User: The target is a CYTH domain-containing protein from an unclassified Streptomyces.

Target sequence: MEIERKFLLAAPPDPGHPVLSAARRVQLEQIYLSVGPAGEERIRHWRCGDTERFFHTLLTPLRPGVRTIDEREIGPEAYARLRRRGDPGRQPVVKERWLFDWRGRLFELDIIREPASRACRILEVQLDKERQQVSLPEFLLIDREVTGHPAFSNADIARG

Starting minibinder sequence: RRRDDDDDRELERLLRLIFRPVLRRFRRRARRFDDSDAKFRIMVLGRQVFQFDAKDLRDARDPDGRRRFVRRFRRAFRRFFRRHLAAR

Modelled complex:
């Protein structure tokens, strides 16, 4: 089983490091329309260079550990309309995502700026379930692992 | 052998869940956007096991289309279980 591991950074990354300077940088805004036992509905504004894309996603749990993800690309007008329906108990999550390969693995470093009360930097990687150790980039100062910690889900971060 | 029976039971359970609640949510969403390009992914323990789109669900209203959908889903689901149940 492959799992996503999450690590909180202790300090800002060095953008001048060769691996990070070559990283692909994506600007993201994510807004939750609803979150509950029936699932999640959210929208995402994705920007990379001059390219913008907008997505509408519905996650429906079928049973523990199993869910469907219904995702479609939408236009900017549909995004703006849905944005007005944001969950009043949540705020937009605004972050920059740095994507880079290191030792054969794709890492995603999320620099979360909004909500400001929850600003942090989270490194994510997909790993095999049998991996007993994680080779993390030595040029990133890791505070601690936060995999599965409820406070570090995007939906919870959106609460502010 | 017993694991195969349990996998088949789970497979039938997932198929029922897909064809009732997912189809209902799809129809509700489609009315809002008039857009048939939706993609659906089934995730099991963080892994994508199966992907289908709105056309697959529309085709599955027809008996032949449903049989093709079920066959594709069974194949994908069994492949997933073999990968995760076999010694590694």
């Amino acid at each position: 089983m492959e799992i996503e591991r999450k690590f909180l950074l202790a300090a800002p990354p060095d953008p001048g490091h060769p691996v990070l300077s070559a990283a692909r940088r994506v600007q993201l805004e994510q807004i939750y329309l609803s979150v509950g036992p029936a699932g999640e509905e959210r929208i995402r504004h994705w920007r990379c260079g001059d390219t913008e894309r907008f997505f509408h996603t519905l996650l429906t749990p079928l049973r523990p550990g199993v869910r469907t993800i219904d995702e479609r690309e939408i236009g900017p007008e549909a995004y703006a309309r849905l944005r007005r329906r944001g969950d009043p108990g949540r705020q937009p999550v605004v972050k920059e995502r740095w994507l880079f390969d290191w030792r054969g693995r794709l890492f995603e470093l999320d620099i979360i700026r909004e909500p400001a009360s929850r600003a942090c930097r989270i490194l994510e990687v997909q790993l095999d379930k049998e991996r007993q150790q994680v080779s993390l980039p030595e040029f990133l100062l890791i505070d601690r692992e936060v995999t599965g910690h409820p406070a570090f889900s995007n939906a919870d971060i959106a609460r502010g | 052998r017993r694991r195969d029976d349990d996998d088949d039971r789970e497979l039938e359970r997932l198929l029922r869940l897909i064809f009732r609640p997912v189809l209902r949510r799809f129809r509700r969403r489609a009315r809002r956007f008039d857009d048939s390009d939706a993609k659906f992914r089934i995730m099991v323990l963080g892994r994508q096991v199966f992907q289908f789109d709105a056309k697959d669900l529309r085709d599955a209203r027809d008996p032949d289309g449903r049989r093709r959908f079920v066959r594709r889903f069974r194949r994908a689901f069994r492949r997933f279980f073999r990968r995760h149940l076999a010694a590694r």

All structures and binding effects here are computed estimates that experiments would have to confirm.

What happens with R13A, R29Q, I42V and L45N in the binder?

Advisor: Predicted affinity falls. Neither this candidate nor the starting design settles reliably on the target, so contacts cannot explain the difference. The starting design remains the reference.

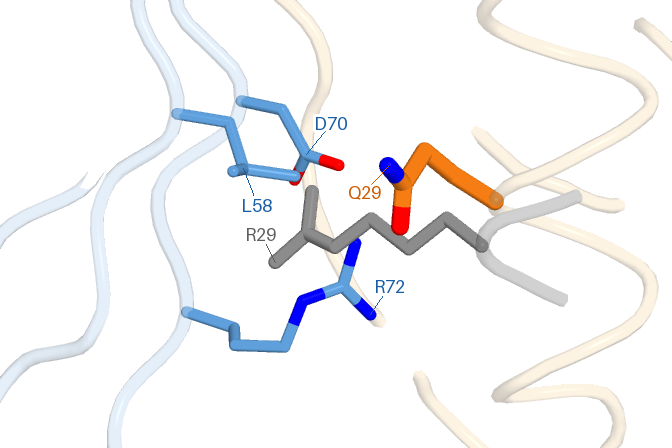
R29Q near target Leu58, Asp70 and Arg72, with the old side chain gray, the new one orange and target residues blue. Only one of the repeated predictions is pictured each time, with dashes for its possible hydrogen bonds; the discussion ignores those that don't recur across predictions.

User: What about R29Q with Q48T?

Advisor: Predicted binding is improved, and both substitutions enter the reference. A credible pose appears, with Gln29 in the binder's first helix grazing target Asp70, and Thr48 in its second strand brushing target Met1. Such light contacts do not reveal which substitution helps.

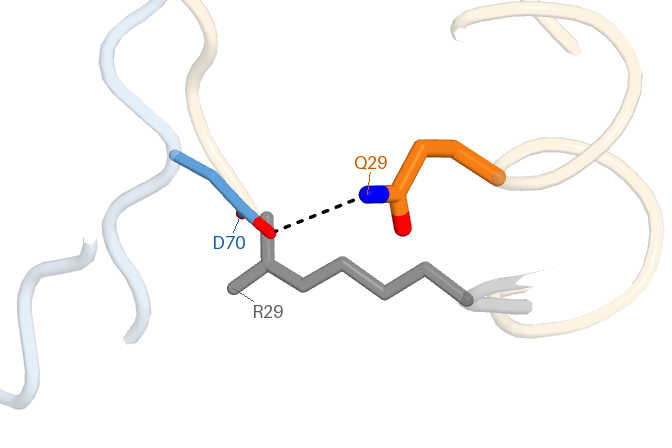
R29Q beside target Asp70.

User: How do F40W and R41E fare?

Advisor: Predicted affinity falls sharply, and the pose becomes uncertain. In the reference's first strand, Phe40 rests on target Asp70, while Arg41 lies against target Ile69 and hydrogen-bonds to it through the backbone. A bulkier ring or a reversed charge may upset this strand pairing, even though Arg41 sits near the similarly charged target Arg42.

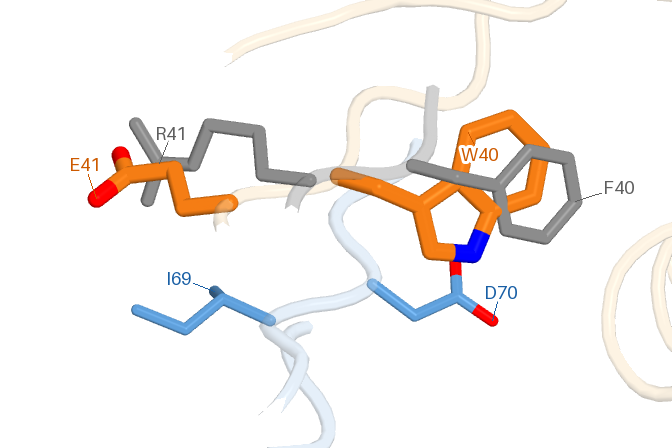
R41E and F40W with target Ile69 and Asp70.

User: And I18V, F33Y and K39T?

Advisor: This candidate underperforms in silico and has no dependable placement. In the reference, Ile18 skims target Leu62, Arg63 and Val66, the loop residue Phe33 leans on target Arg72, and Lys39 pairs its backbone with target Glu71. The shorter valine, the added hydroxyl or the branched threonine could each be responsible.

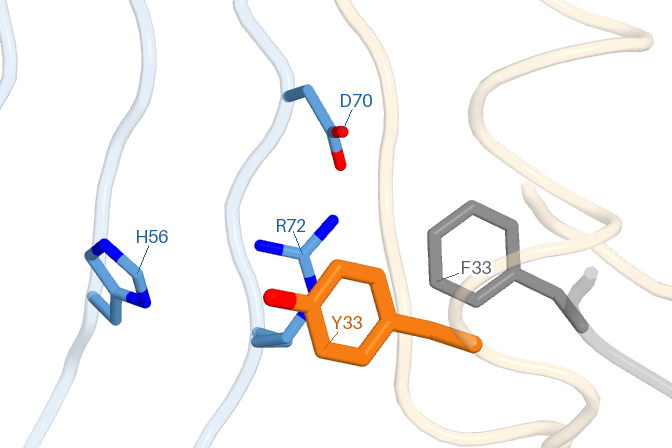
F33Y near target His56, Asp70 and Arg72.

User: What do V22L and R25I do?

Advisor: Predicted binding is greatly reduced, with no clear docking. On the reference's first helix, Val22 meets target Leu62 and Arg25 meets target Thr60. Leucine is longer than valine and isoleucine branches close to the backbone, so either might spoil the helix's fit.

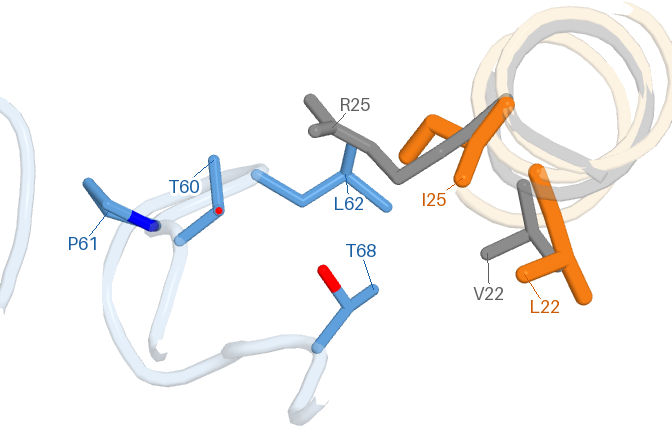
R25I and V22L with target Thr60, Pro61, Leu62 and Thr68.

User: How about L17K, R25K and M43G?

Advisor: Again predicted affinity falls steeply, leaving the position unresolved. In the reference, Leu17 makes a backbone hydrogen bond to target Arg63, Arg25 touches target Thr60, and Met43 pairs with target Arg67 while covering Ile69. Glycine removes that hydrophobic cover and tends to loosen strands, a plausible cause, though the lysines may contribute.

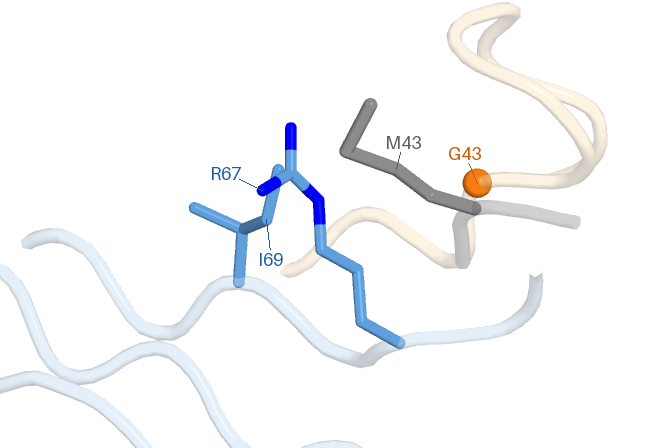
M43G beside target Arg67 and Ile69.

User: What comes of P21V, R47Y and V49I?

Advisor: The candidate strongly outperforms in silico and becomes the reference. Binder Val21 keeps proline's contact with target Leu62 and restores a backbone NH, which probably steadies the first helix. In the second strand, Tyr47 retains arginine's contacts with target Met1 and Ile3 and also reaches Lys129, while Ile49 offers Met1 a larger hydrophobic side chain.

Elsewhere, binder Arg25 shifts from target Thr60 to Leu58, binder Leu17 meets target Leu62, and binder Gln29 meets target Arg72. No single substitution can take the credit.

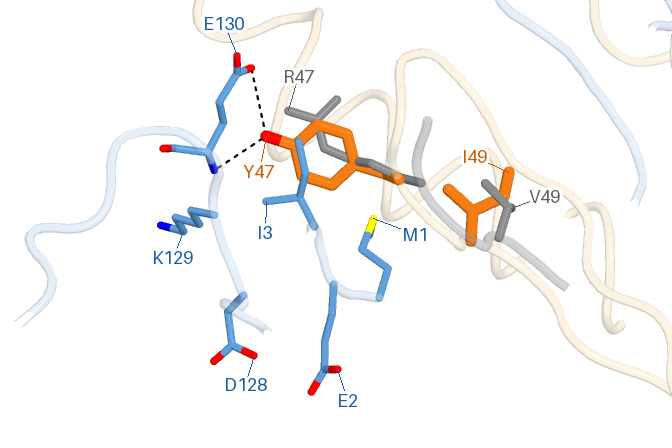
R47Y and V49I with target Met1, Glu2, Ile3, Asp128, Lys129 and Glu130.

User: What about D6L, R25N, A30S and Q51R?

Advisor: Predicted affinity rises, and all four are carried forward. Binder Asn25 stays against target Leu58 and adds a hydrogen bond to Thr60. Binder Arg51 forms a salt bridge with target Glu2, where glutamine had no lasting contact. These polar pairings are the likeliest explanation, since binder positions 6 and 30 stay off the target before and after. Binder Val21 also gains target Thr60, while binder Leu17 leaves target Leu62.

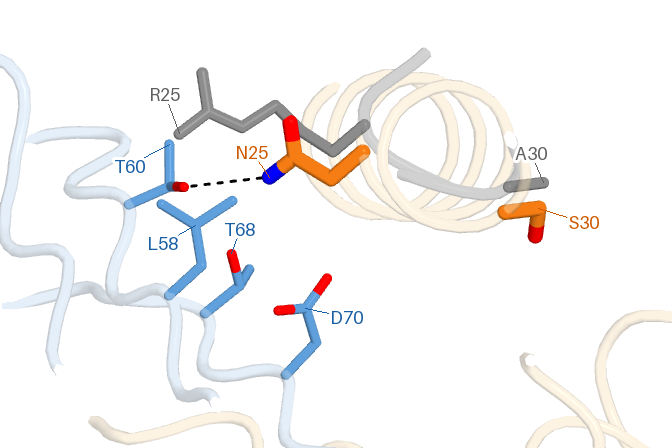
R25N and A30S near target Leu58, Thr60, Thr68 and Asp70.

User: Do R2V and D35P matter?

Advisor: Predicted binding is essentially unchanged, so the reference stands. Binder position 2 makes no persistent contact as either residue, and the loop residue Asp35 only grazes target Arg72, a touch that proline gives up at little apparent cost.

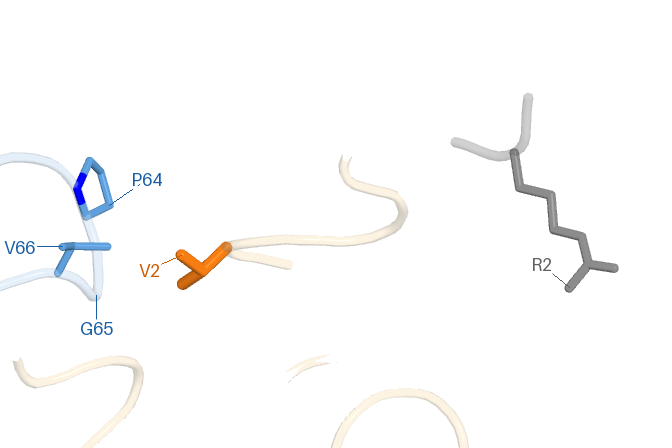
R2V with target Pro64, Gly65 and Val66.

User: And R2V with I42V?

Advisor: Predicted affinity holds about level, and neither is kept. Binder Val2 again stays clear of the target. Binder Ile42 rests on target Thr68, whereas the shorter valine only brushes Arg67 and Thr68. Both residues suit a strand, which may explain the tolerance.

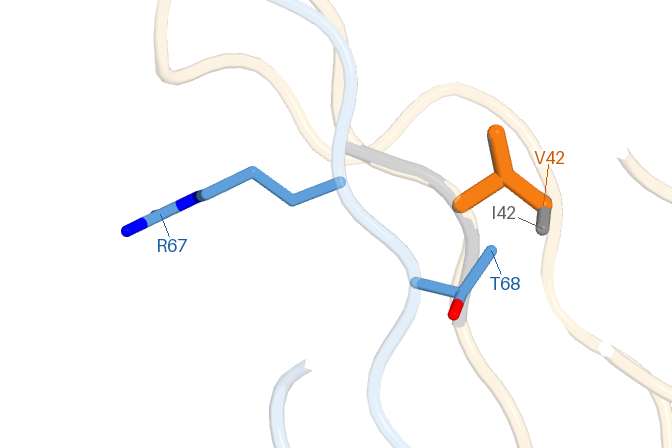
I42V beside target Arg67 and Thr68.

User: What happens with F80A and R83E?

Advisor: The candidate performs much like the reference in silico and is not adopted. In the binder's third helix, Ala80 still touches target Met1, as phenylalanine does. Binder Glu83 loses arginine's contact with Met1 and its salt bridge to target Glu130, merely skimming Lys129. Neither the ring nor that bridge seems essential.

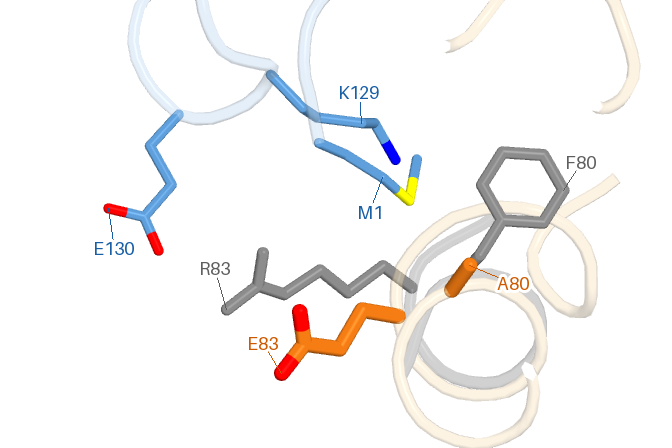
R83E and F80A with target Met1, Lys129 and Glu130.

User: How do L45N, D56E and F69A compare?

Advisor: Predicted binding is reduced. The binder's loop residue 45 keeps its backbone hydrogen bond to target Gly65, and its positions 56 and 69 touch the target in neither design. Binder Gln29 loses target Arg72, but the contacts explain little. Removing Phe69 might weaken the binder's own fold.

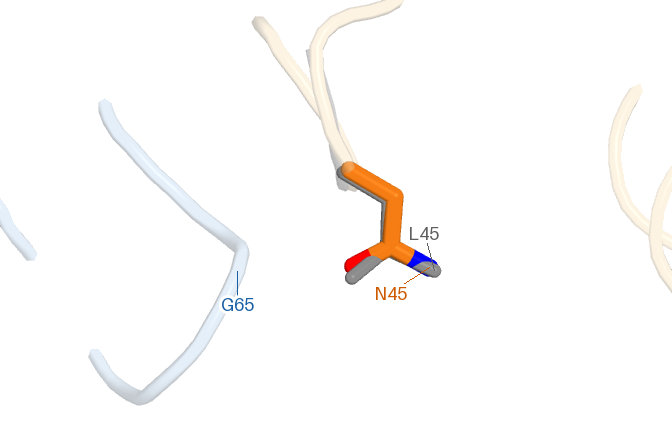
L45N beside target Gly65.

User: What about F33N, D37P, R41E and I49Q?

Advisor: Predicted affinity drops heavily, and no reliable pose remains. In the reference, Phe33 nestles among target His56, Arg72, Ile74 and Leu82, and Ile49 covers target Met1. Polar replacements probably serve these patches poorly. Binder Arg41, paired with target Ile69, is also replaced. Any relief from removing binder Asp37 near the negative target Glu73 does not compensate.

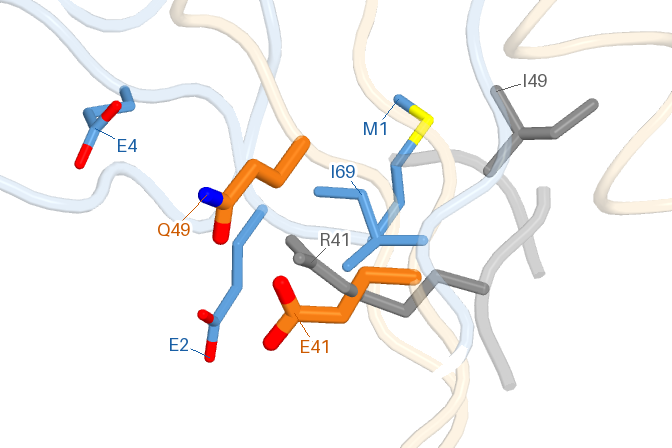
R41E and I49Q with target Met1, Glu2, Glu4 and Ile69.

User: And R31K with R83E?

Advisor: There is no appreciable change in predicted binding, and the reference stays. Binder position 31 has no stable contact either way. Binder Glu83 keeps touching target Met1 but loses the bridge to Glu130, again suggesting that it is dispensable. Binder Leu17 picks up target Arg63.

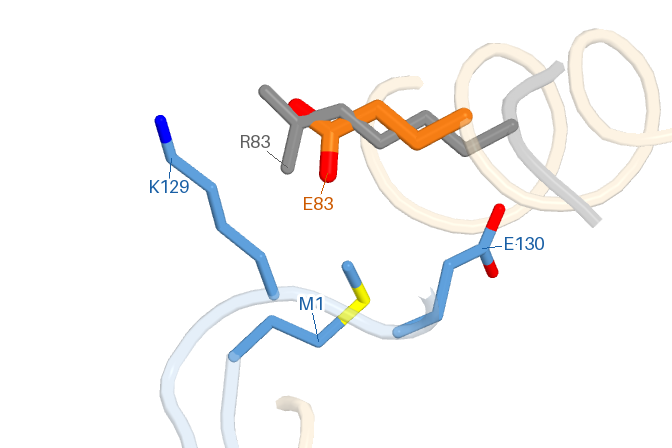
R83E near target Met1, Lys129 and Glu130.

User: What do D37G, Y47L and R83K do?

Advisor: They underperform in silico. Binder Leu47 keeps target Ile3 but loses tyrosine's contact with Met1, and binder Lys83 preserves the bridge to target Glu130 while also leaving Met1. Binder Gly37 grazes target Glu71 and removes the repulsion with Glu73. Thinner cover over Met1 or a looser loop may outweigh the new contacts of binder Leu17 with target Leu62 and binder Phe33 with target Ala78.

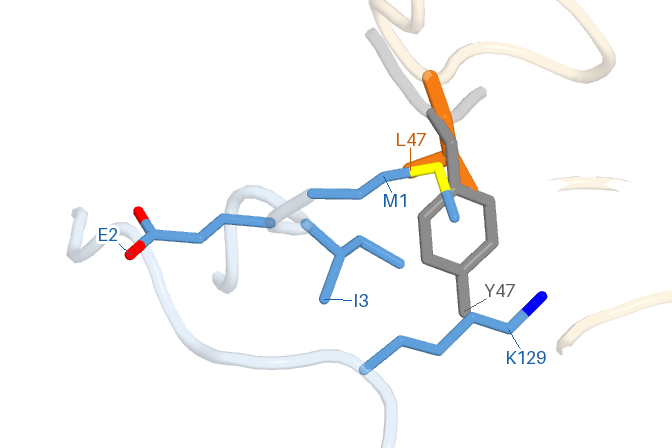
Y47L with target Met1, Glu2, Ile3 and Lys129.

User: How about R41L, I42V, R51V and F80Y?

Advisor: Predicted affinity falls by a wide margin, and the docking becomes doubtful. Binder Val51 cannot form arginine's salt bridge with target Glu2, and binder Arg41, which lies on target Ile69, is gone. These losses are more suspect than the changes at binder positions 42 and 80, facing target Thr68 and Met1, which tolerate substitution in earlier candidates. Tyrosine itself is not assessed separately, though.

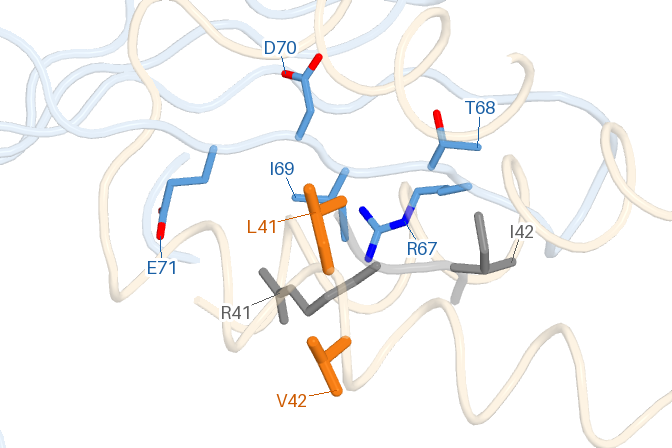
R41L and I42V along target Arg67, Thr68, Ile69, Asp70 and Glu71.

User: What follows from L14K and F40D?

Advisor: Predicted binding is severely reduced, without a trustworthy pose. In the reference, Leu14 lies against target Arg63 and Phe40 against target Asp70. Each substitution replaces a hydrophobic side chain with a charge matching its target neighbor, so repulsion and lost packing are both plausible.

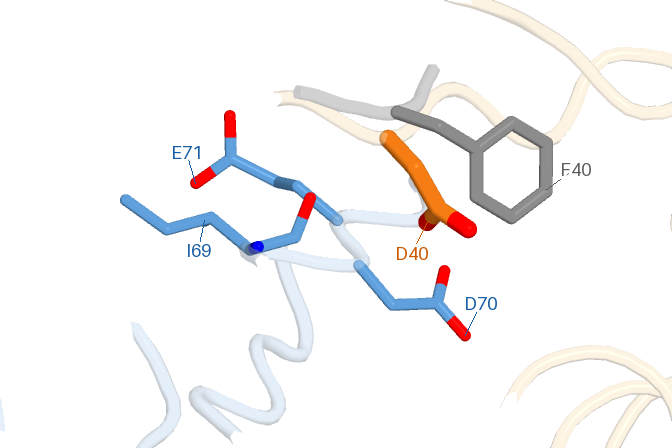
F40D near target Ile69, Asp70 and Glu71.

User: And Q29R with Y47H?

Advisor: This candidate underperforms badly in silico. Binder Arg29 keeps glutamine's contacts with target Leu58 and Arg72, adding hydrogen bonds to His56 and the Asp70 backbone, plus a salt bridge with Asp70. Binder His47 still touches target Met1 and Ile3, while binder Leu17 gains target Leu62 and binder Phe33 gains target Ala78.

The richer contacts do not explain the result. Possible costs are the new positive charge beside target Arg72 and histidine's smaller, more polar ring.

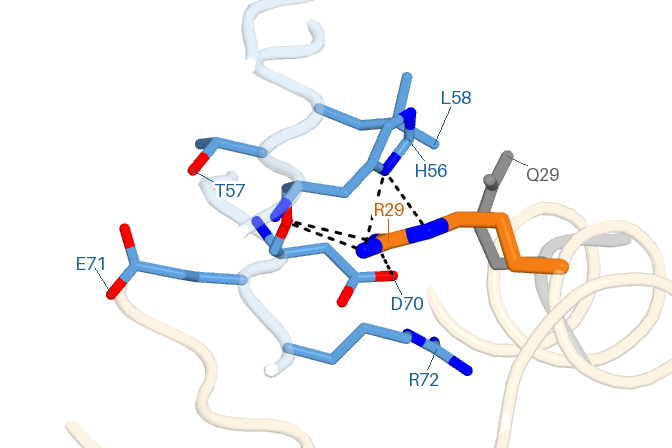
Q29R among target His56, Thr57, Leu58, Asp70, Glu71 and Arg72.

User: Which design is best overall, and what does this target want?

Advisor: The best carries D6L, P21V, R25N, R29Q, A30S, R47Y, Q48T, V49I and Q51R. Its predicted binding is greatly improved over the start, and its modelled interface is confident.

Final sequence: RRRDDLDDRELERLLRLIFRVVLRNFRRQSRRFDDSDAKFRIMVLGYTIFRFDAKDLRDARDPDGRRRFVRRFRRAFRRFFRRHLAAR

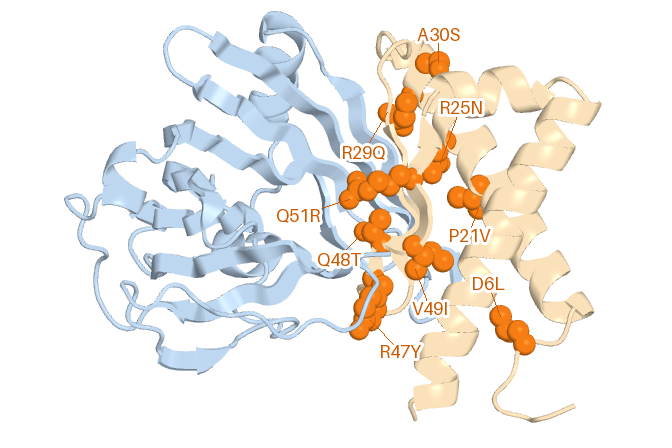
The whole final complex, with the target pale blue, the binder pale orange and side chains that differ from the start as orange spheres.

The predictions favor backbone pairing with the target's strands. Binder Lys39, Arg41, Met43 and Leu45 hydrogen-bond to target Glu71, Ile69, Arg67 and Gly65, and binder Thr48 to target Glu2. Around this, they favor binder Phe40 on target Asp70, the long binder Arg41 and Met43 over target Ile69, and the aromatic binder Phe33 by target Ile74 and Leu82. Target Met1 and Ile3 suit hydrophobic cover from binder Tyr47 and Ile49, and target Glu2 suits the positive binder Arg51.

On the binder's first helix, the preference is for compact hydrophobic residues, Ile18, Val21 and Val22, around target Leu62 and Thr68. Neutral polar Asn25 and Gln29 follow, facing target Thr60, Leu58 and Arg72. Binder positions 2, 31, 35, 42, 80 and 83 tolerate some change.

The predictions disfavor proline at binder position 21, glycine in the paired strand, replacing Arg41, polar residues on the hydrophobic patches, and new charges beside like ones. Because substitutions come in groups, these individual preferences remain inferences.